# Antibody edits at the strand face of copper resistance protein C

A methionine sits on a strand of copper resistance protein C, from Gammaproteobacteria, offering a nonpolar side chain on a surface rich in lysines. The starting antibody Fv meets it with both chains. All structures and binding outcomes described here come from computational prediction rather than measurement.

Target sequence: MKKFKTLLAIAALTVSSSLFAHGMMNGSHPQDGAMMMEPTDRVEVNFAKPMKLVSLKVVDSSGKPVSIDFKRSKEAGTSFKAMIPSLKPDAYKVHWKAMGGDGHMMKGSFVFMQH

Starting Fv: VH: DVQLQESGPSLVKPSQTLSLTCSVTGDSITNNIWSWIRKFPGNRLEYMGYVADDGKIFYNPSLKSRISITRDTSKNQYYLDLNSVTTEDTATYYCANLDLEYWGQGTLVTVSA VL: DIVLTQSPATLSVTPGNSVSLSCRASQSFSGWIHWYQQKSHESPRLLIKYTNTRASGIPSRFSGSGSGTDFTLSINSVETEDFGMYFCQQDLNSLLTFGGGTKLEIK

Here is the predicted structure of the unmutated complex.
Amino acid sequence: MKKFKTLLAIAALTVSSSLFAHGMMNGSHPQDGAMMMEPTDRVEVNFAKPMKLVSLKVVDSSGKPVSIDFKRSKEAGTSFKAMIPSLKPDAYKVHWKAMGGDGHMMKGSFVFMQH
Amino acid sequence: DVQLQESGPSLVKPSQTLSLTCSVTGDSITNNIWSWIRKFPGNRLEYMGYVADDGKIFYNPSLKSRISITRDTSKNQYYLDLNSVTTEDTATYYCANLDLEYWGQGTLVTVSA
Amino acid sequence: DIVLTQSPATLSVTPGNSVSLSCRASQSFSGWIHWYQQKSHESPRLLIKYTNTRASGIPSRFSGSGSGTDFTLSINSVETEDFGMYFCQQDLNSLLTFGGGTKLEIK
Repeated sequence: MKKFKTLLAIAALTVSSSLFAHGMMNGSHPQDGAMMMEPTDRVEVNFAKPMKLVSLKVVDSSGKPVSIDFKRSKEAGTSFKAMIPSLKPDAYKVHWKAMGGDGHMMKGSFVFMQH
Repeated sequence: DVQLQESGPSLVKPSQTLSLTCSVTGDSITNNIWSWIRKFPGNRLEYMGYVADDGKIFYNPSLKSRISITRDTSKNQYYLDLNSVTTEDTATYYCANLDLEYWGQGTLVTVSA
Repeated sequence: DIVLTQSPATLSVTPGNSVSLSCRASQSFSGWIHWYQQKSHESPRLLIKYTNTRASGIPSRFSGSGSGTDFTLSINSVETEDFGMYFCQQDLNSLLTFGGGTKLEIK
């Protein structure tokens, strides 16, 4: 059953994702590893200090990109959001890149499932 | 459709400055972050640096004392200047976006006396 | 710095056969591996991004996998148009680095 295999994959990804993303992003919507029971209408990325979000991409479990309403930020901030279309039930991965005040790039990712 | 095209001299003498232009069409240069990459004889690729949409720069530390990346938003162009070249700077130079999805055609620059 | 080592340096294959190209990182890292193809007299072409995601328009015979220090580009049923250079690239921070490349050539 795909649900059984999905749960095992989520556990493994959660361990890797928490080590990977821990240093820069301090929160997201959906929360990393979340199982979304209601329709997800946006993606949010939050930072512990002001950053400029320069790339935000969402892919499904097959790696196919989801079209999102993302505009490259002109100002530094600690919270960014982008609206997304109606998602079919699947596992999704969000990839972000952010630039600090010195112009250096940091990046990370998080995952969520949509029912 | 974003397109990038490198232009500049194909031959530069040692100790001179290598100067290249990247012309961007299909998008405003202020809406993206733009890179320079070079490929040496023998197929080694080197990331040189970028210029951001607000003008901030990043340079590869190995080039930091010699490299300058600038832009002219009125011409929708960005530029590479590499000072004090030697024959070891002979390479094909590419412009590309930050995610390296769009590449120019590449321009071979030979550094020779 | 993360150093990427690609192997083999050259891979000879008869069209129709499948191949795997290796990219090894000098240490485990939390970033991504991307893969590029470069044919003679052409610019690099993005094949795989984020380790396992095909770029737009890339045939399904190309796939990427790996984690930690070991990453692989697989090409099922190689076609004559696939011959050329293949590069992996790490994407962790501002400084992007590339592997030394694997040349895929006709046997």

Numbering is sequential along each chain and follows no antibody scheme. The methionine is target M105: heavy-chain Y50 and L98 rest against it, and light-chain S94 hydrogen-bonds to its backbone. Acidic antibody residues pair with target K52, K57 and K97, while light-chain W32 lies across target H95, K107 and S109. Each variant is made from the best design so far and compared with it.

## Light-chain G31N and N93G

Together, light-chain G31N in CDR-L1 and N93G in CDR-L3 are predicted to improve binding. Light-chain G31 only grazes target K107, and its replacement has no steady partner. Light-chain N93 brushes target M105 and K107, whereas glycine there makes a backbone hydrogen bond to target K97.

Elsewhere, heavy-chain T30 gains a backbone hydrogen bond to target K74, and light-chain D91 stops packing against target K107. Glycine may let CDR-L3 present its backbone more favorably, but neither edit can be credited alone. Both carry forward.

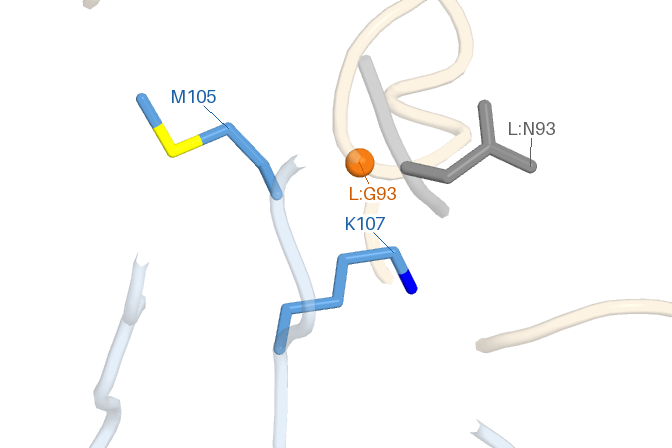
Light-chain N93G is shown with the old side chain in gray, the new residue in orange, and target M105 and K107 in blue. These views use one predicted model apiece and draw its polar contacts as dashes; the description keeps to bonds found in a majority of the models.

## Heavy-chain E101W and light-chain G93F

Combining heavy-chain E101W in CDR-H3 with light-chain G93F is predicted to be severely damaging. Beforehand, the glutamate forms a salt bridge with target K57 and the glycine backbone bonds to target K97. Afterward, the antibody cannot be placed with confidence. Lost charge pairing or crowding by two large rings could be responsible, and neither edit is kept.

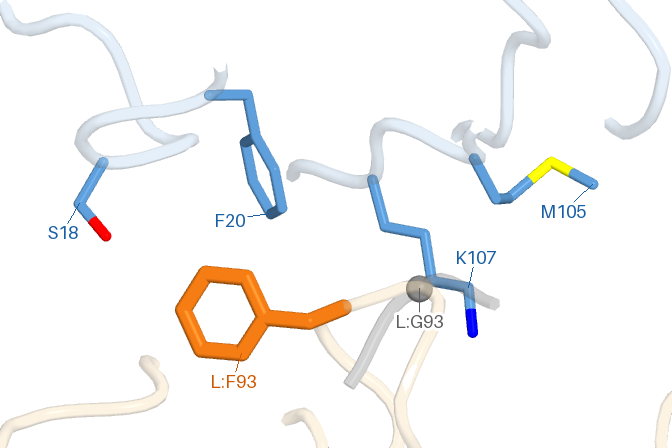
Light-chain G93F is shown with target S18, F20, M105 and K107.

## Heavy-chain D53L and L98I

Heavy-chain D53L in CDR-H2 and L98I in CDR-H3 are predicted to destabilize the complex greatly. The original aspartate pairs with target K52 and the original leucine lies against target M105, but the variant has no reliable pose to compare. One edit removes a charge and the other moves a branch point nearer the backbone. Either might spoil the fit, and both are dropped.

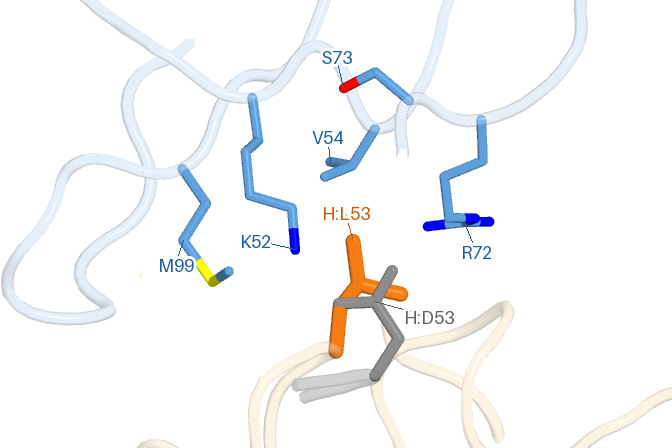
Heavy-chain D53L appears with target K52, V54, R72, S73 and M99.

## Heavy-chain K56R

Heavy-chain K56R in CDR-H2 is predicted to be harmless, leaving the design about level. Lysine rests against target G101 and G103. Arginine contacts target M99 and G103 and hydrogen-bonds to the backbones of target G100 and G101, but it also brings its positive charge close to target K52. Repulsion may cancel the value of the added bonds. Lysine stays.

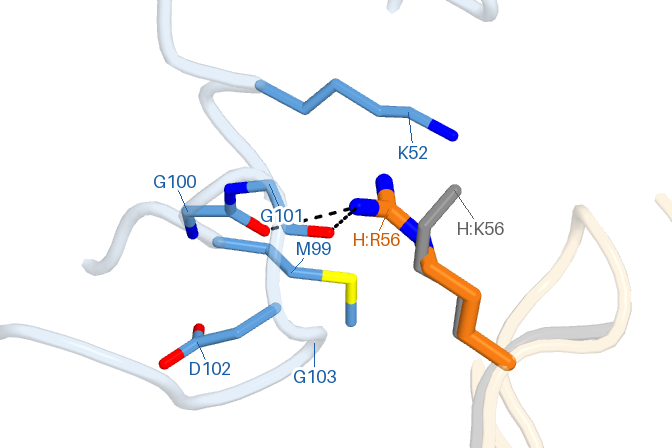
Heavy-chain K56R is drawn with target K52 and the stretch from M99 to G103.

## Light-chain D91E

Lengthening an acidic side chain in CDR-L3 with light-chain D91E is predicted to impair binding. Aspartate has a salt bridge to target K97 and a backbone hydrogen bond to target K107. Glutamate forms salt bridges with both lysines and lies along K107.

However, heavy-chain F58 loses its contact with target H104, and light-chain W32 loses its contact with target H95. The extra charge pair appears to come at the expense of aromatic packing elsewhere, and aspartate is retained.

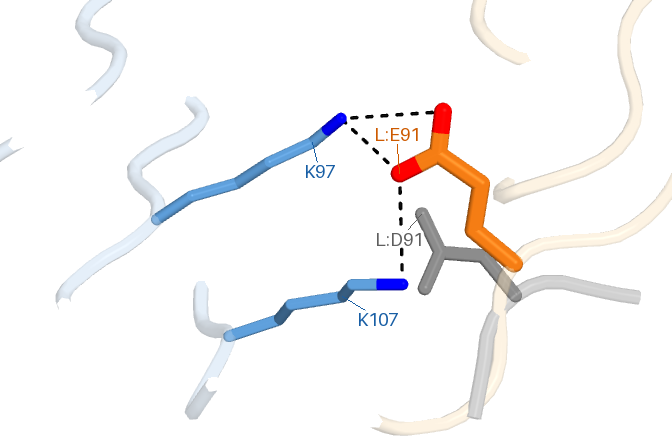
Light-chain D91E is shown with target K97 and K107.

## Light-chain Y50L

Light-chain Y50L in CDR-L2 is predicted to be advantageous. Tyrosine and leucine both sit against target H95, while light-chain D91 gives up its backbone hydrogen bond to target K107 in the variant. A smaller nonpolar side chain may fit more comfortably beside the histidine, though the contacts do not explain the gain. Leucine joins the best design so far.

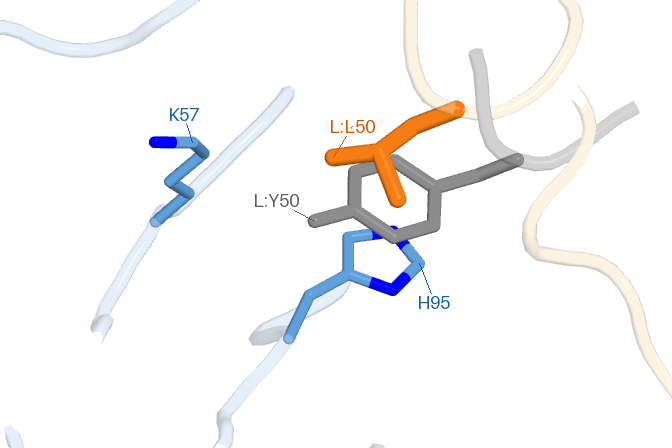
Light-chain Y50L appears with target K57 and H95.

## Heavy-chain D53E

The variant carrying heavy-chain D53E is far inferior by the score. Aspartate forms a salt bridge with target K52, whereas glutamate contacts target A21, with the antibody in a different pose. Because the charge is unchanged, this CDR-H2 position probably depends on aspartate's length and geometry. That also makes the earlier D53L a plausible cause of its pair's result, without clearing L98I. The edit is discarded.

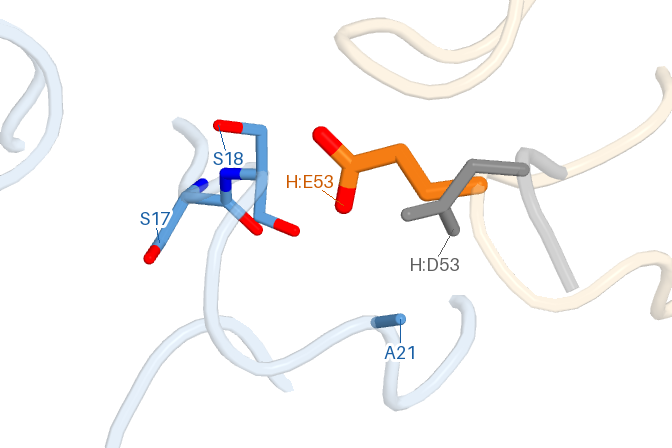
Heavy-chain D53E is drawn with target S17, S18 and A21.

## Light-chain D91E alongside L50

With light-chain L50 now present, light-chain D91E is predicted to be tolerated, with no clear gain. Both acids pair with target K97, and glutamate also leans against target K107. Heavy-chain D99 gains a salt bridge to target K97, while light-chain S30 loses a hydrogen bond to target K107.

No aromatic packing is lost this time, which may explain the milder outcome and suggests that the cost of an edit depends on the surrounding sequence. The best design so far keeps aspartate.

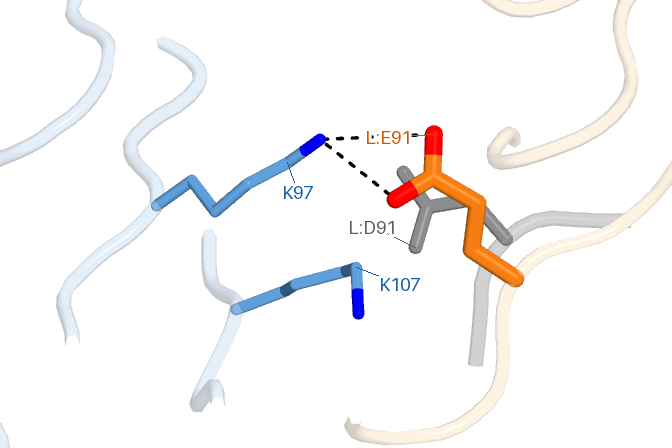
Target K97 and K107 are drawn with light-chain D91E.

## Light-chain N31V and S94G

Light-chain N31V in CDR-L1 with S94G in CDR-L3 is predicted to be very harmful. The asparagine only skims target K93, H95 and S109, while the serine hydrogen-bonds to the backbone of target M105. The variant yields no trustworthy arrangement of the complex. Losing the serine's bond or loosening its loop is a reasonable suspicion, but valine could also contribute. Neither edit carries forward.

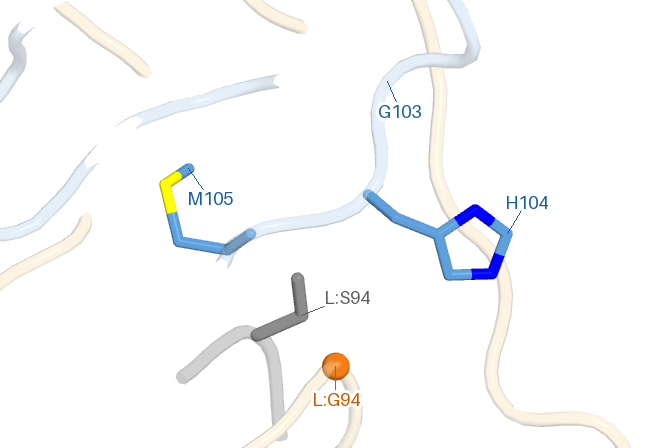
Light-chain S94G is shown with target G103, H104 and M105.

## Heavy-chain N32E and light-chain S94N

Heavy-chain N32E in CDR-H1 and light-chain S94N are together predicted to impair binding sharply. They replace an asparagine in glancing contact with target R72 and the serine bonded to the backbone of target M105. The new pose is too uncertain for its contacts to be read. Both variants that alter light-chain S94 fare badly, hinting that its small hydroxyl side chain matters, although each includes another edit. The pair is set aside.

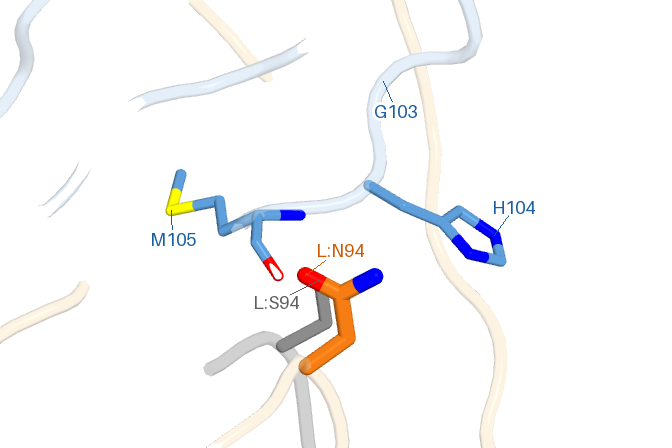
Light-chain S94N appears with target G103, H104 and M105.

## Heavy-chain N32D

On its own, heavy-chain N32D is predicted to stabilize the complex. Asparagine's marginal contact with target R72 becomes a salt bridge, and light-chain F29 gains packing against target K107. Aspartate adds negative charge with almost no change in size, which likely suits the nearby arginine. Whether the longer glutamate could serve remains open, since N32E appears only with light-chain S94N. Heavy-chain D32 carries forward.

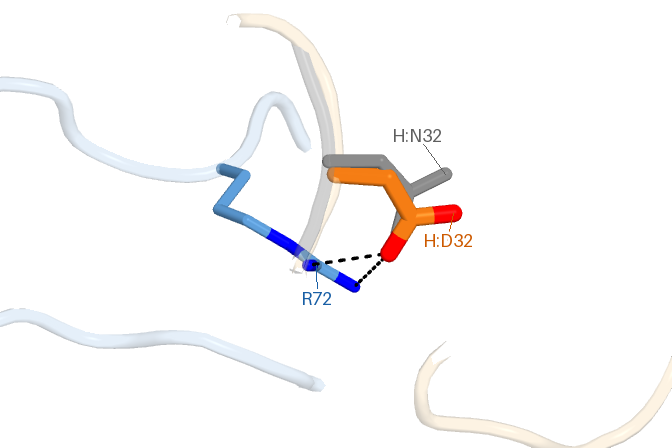
Heavy-chain N32D is drawn with target R72.

## Light-chain F29V

By the score, light-chain F29V in CDR-L1 is inferior. Phenylalanine reaches target K107, while valine makes no lasting target contact. Light-chain S30 and G93 lose their hydrogen bonds to target K107 and K97, respectively, and light-chain W32 comes away from target W96.

New contacts form between heavy-chain K56 and target M99, heavy-chain D99 and target K97, and light-chain D91 and target K107, but they apparently do not compensate. The phenylalanine ring may help position its loop, and it stays.

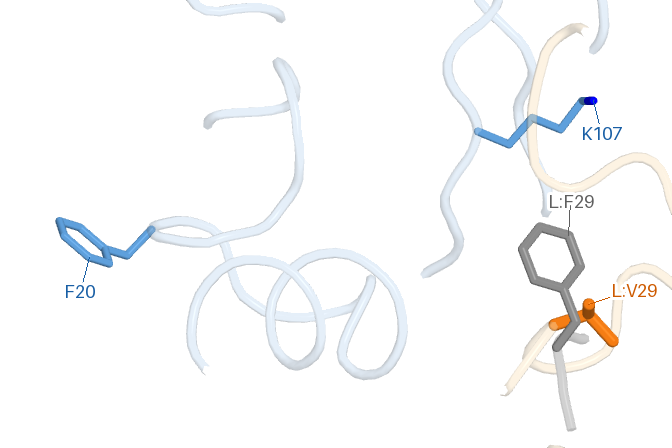
Light-chain F29V is shown with target F20 and K107.

## Heavy-chain I33S

Heavy-chain I33S in CDR-H1 is predicted to be highly damaging. Isoleucine nestles against target V54, and with serine no dependable pose emerges. A small polar side chain is a poor substitute for a branched hydrocarbon beside valine, so this single edit suggests that the nonpolar contact helps seat the heavy chain. Isoleucine is retained.

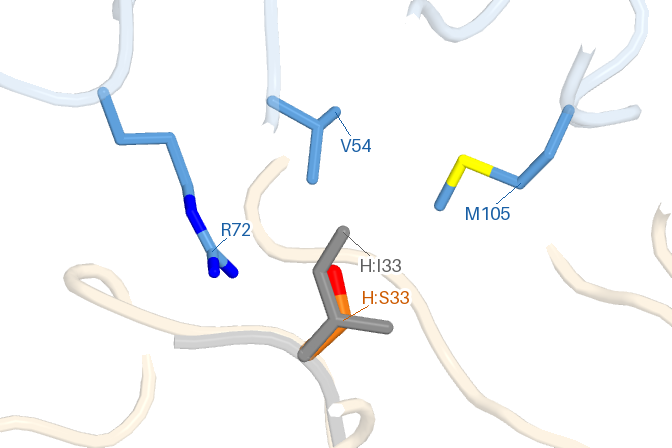
Heavy-chain I33S appears with target V54, R72 and M105.

## Light-chain S30D

Adding a charge to CDR-L1 through light-chain S30D is predicted to be helpful. Serine hydrogen-bonds to target K107, whereas aspartate forms a salt bridge with target K93 and a hydrogen bond with target S109. Target K97 loses both its packing with light-chain W32 and its bond to the light-chain G93 backbone. Engaging another lysine seems to outweigh those losses, and this variant becomes the best design so far.

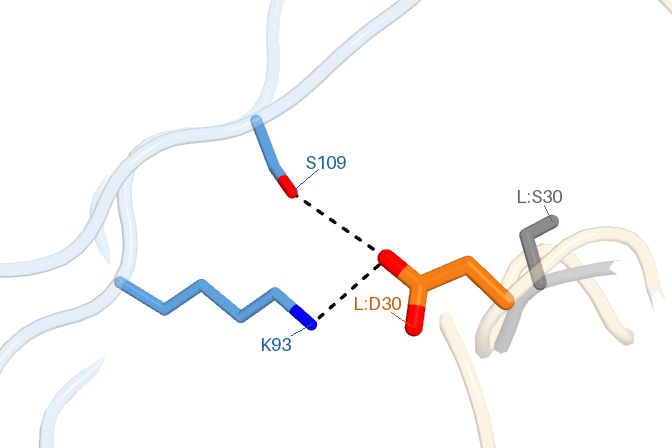
Light-chain S30D is drawn with target K93 and S109.

## Light-chain W32D

At a nearby CDR-L1 position, light-chain W32D is predicted to be harmful. Tryptophan spreads over target H95, W96 and K107, while aspartate scarcely reaches target K93 and H95. Heavy-chain D99 and light-chain D91 gain salt bridges to target K97 and K107, respectively. Meanwhile, the hydrogen bonds from light-chain D30 to target S109 and from light-chain D91 to target K107 disappear.

Even among lysines, a broad ring appears to be worth more at this position than another acid. Tryptophan stays.

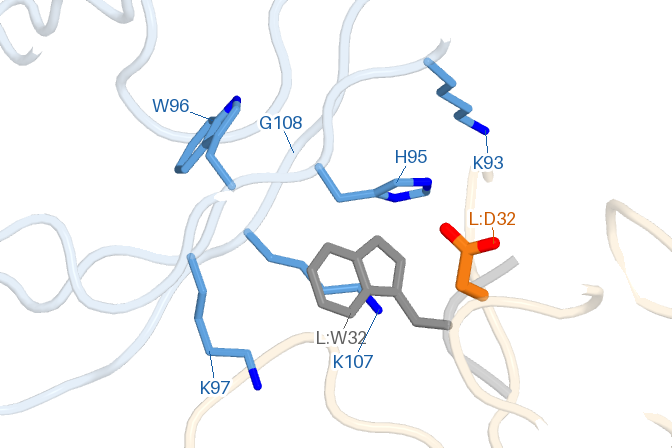
Light-chain W32D is shown with target K93, H95, W96, K97, K107 and G108.

## Heavy-chain D54K and light-chain L50M

Pairing heavy-chain D54K in CDR-H2 with light-chain L50M in CDR-L2 is predicted to destabilize the complex severely. Heavy-chain position 54 trades its salt bridge with target K52 for one with target E75, and methionine keeps leucine's contact with target H95.

Light-chain D30 loses its bonds to target K93 and S109, although heavy-chain K56 gains contact with target M99, and light-chain W32 and G93 regain target K97. Charge reversal beside target K52 is a likely culprit, but its effect cannot be separated from that of L50M. Both edits are dropped.

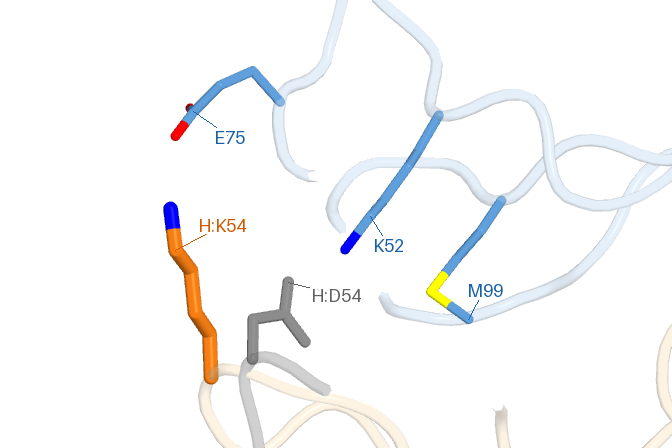
Heavy-chain D54K appears with target K52, E75 and M99.

## The resulting design and what the target favors

The best design overall carries heavy-chain N32D and light-chain S30D, G31N, Y50L and N93G. It is far superior to the start by the score, and its interface is predicted with confidence.

Final Fv: VH: DVQLQESGPSLVKPSQTLSLTCSVTGDSITNDIWSWIRKFPGNRLEYMGYVADDGKIFYNPSLKSRISITRDTSKNQYYLDLNSVTTEDTATYYCANLDLEYWGQGTLVTVSA VL: DIVLTQSPATLSVTPGNSVSLSCRASQSFDNWIHWYQQKSHESPRLLIKLTNTRASGIPSRFSGSGSGTDFTLSINSVETEDFGMYFCQQDLGSLLTFGGGTKLEIK

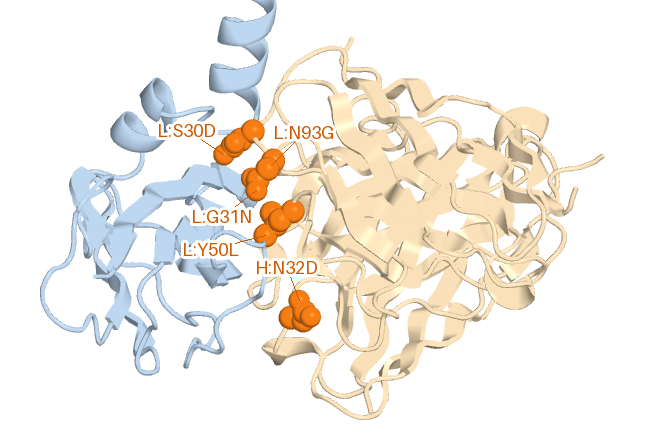
The whole final complex shows the target in pale blue and the binder in pale orange, with side chains that differ from the start as orange spheres.

The predictions favor short acidic side chains facing the target's positive charges. In the final model, heavy-chain D32 pairs with target R72, heavy-chain D53 and D54 with target K52, and heavy-chain D99 with target K57. Light-chain D30 and D91 meet target K93 and K97, respectively.

They also favor keeping nonpolar bulk among those charges. Single edits support heavy-chain I33 against target V54, the rings of light-chain F29 and W32, and leucine over tyrosine at light-chain position 50 beside target H95. Around target M105, heavy-chain Y50 and L98 and light-chain S94 keep their modelled contacts, though none is tested alone. Light-chain N31 and G93 are supported only as a pair: N31 ends up hydrogen-bonded to target H95, while the G93 bond to target K97 is absent from the final model.

The predictions argue against lengthening heavy-chain D53, shrinking heavy-chain I33 to serine or light-chain F29 to valine, and trading light-chain W32 for an acid. Glutamate at light-chain position 91 and arginine at heavy-chain position 56 bring no predicted benefit despite their new contacts. With less certainty, the paired edits warn against a positive charge at heavy-chain position 54, large rings at heavy-chain position 101 or light-chain position 93, and replacing light-chain S94.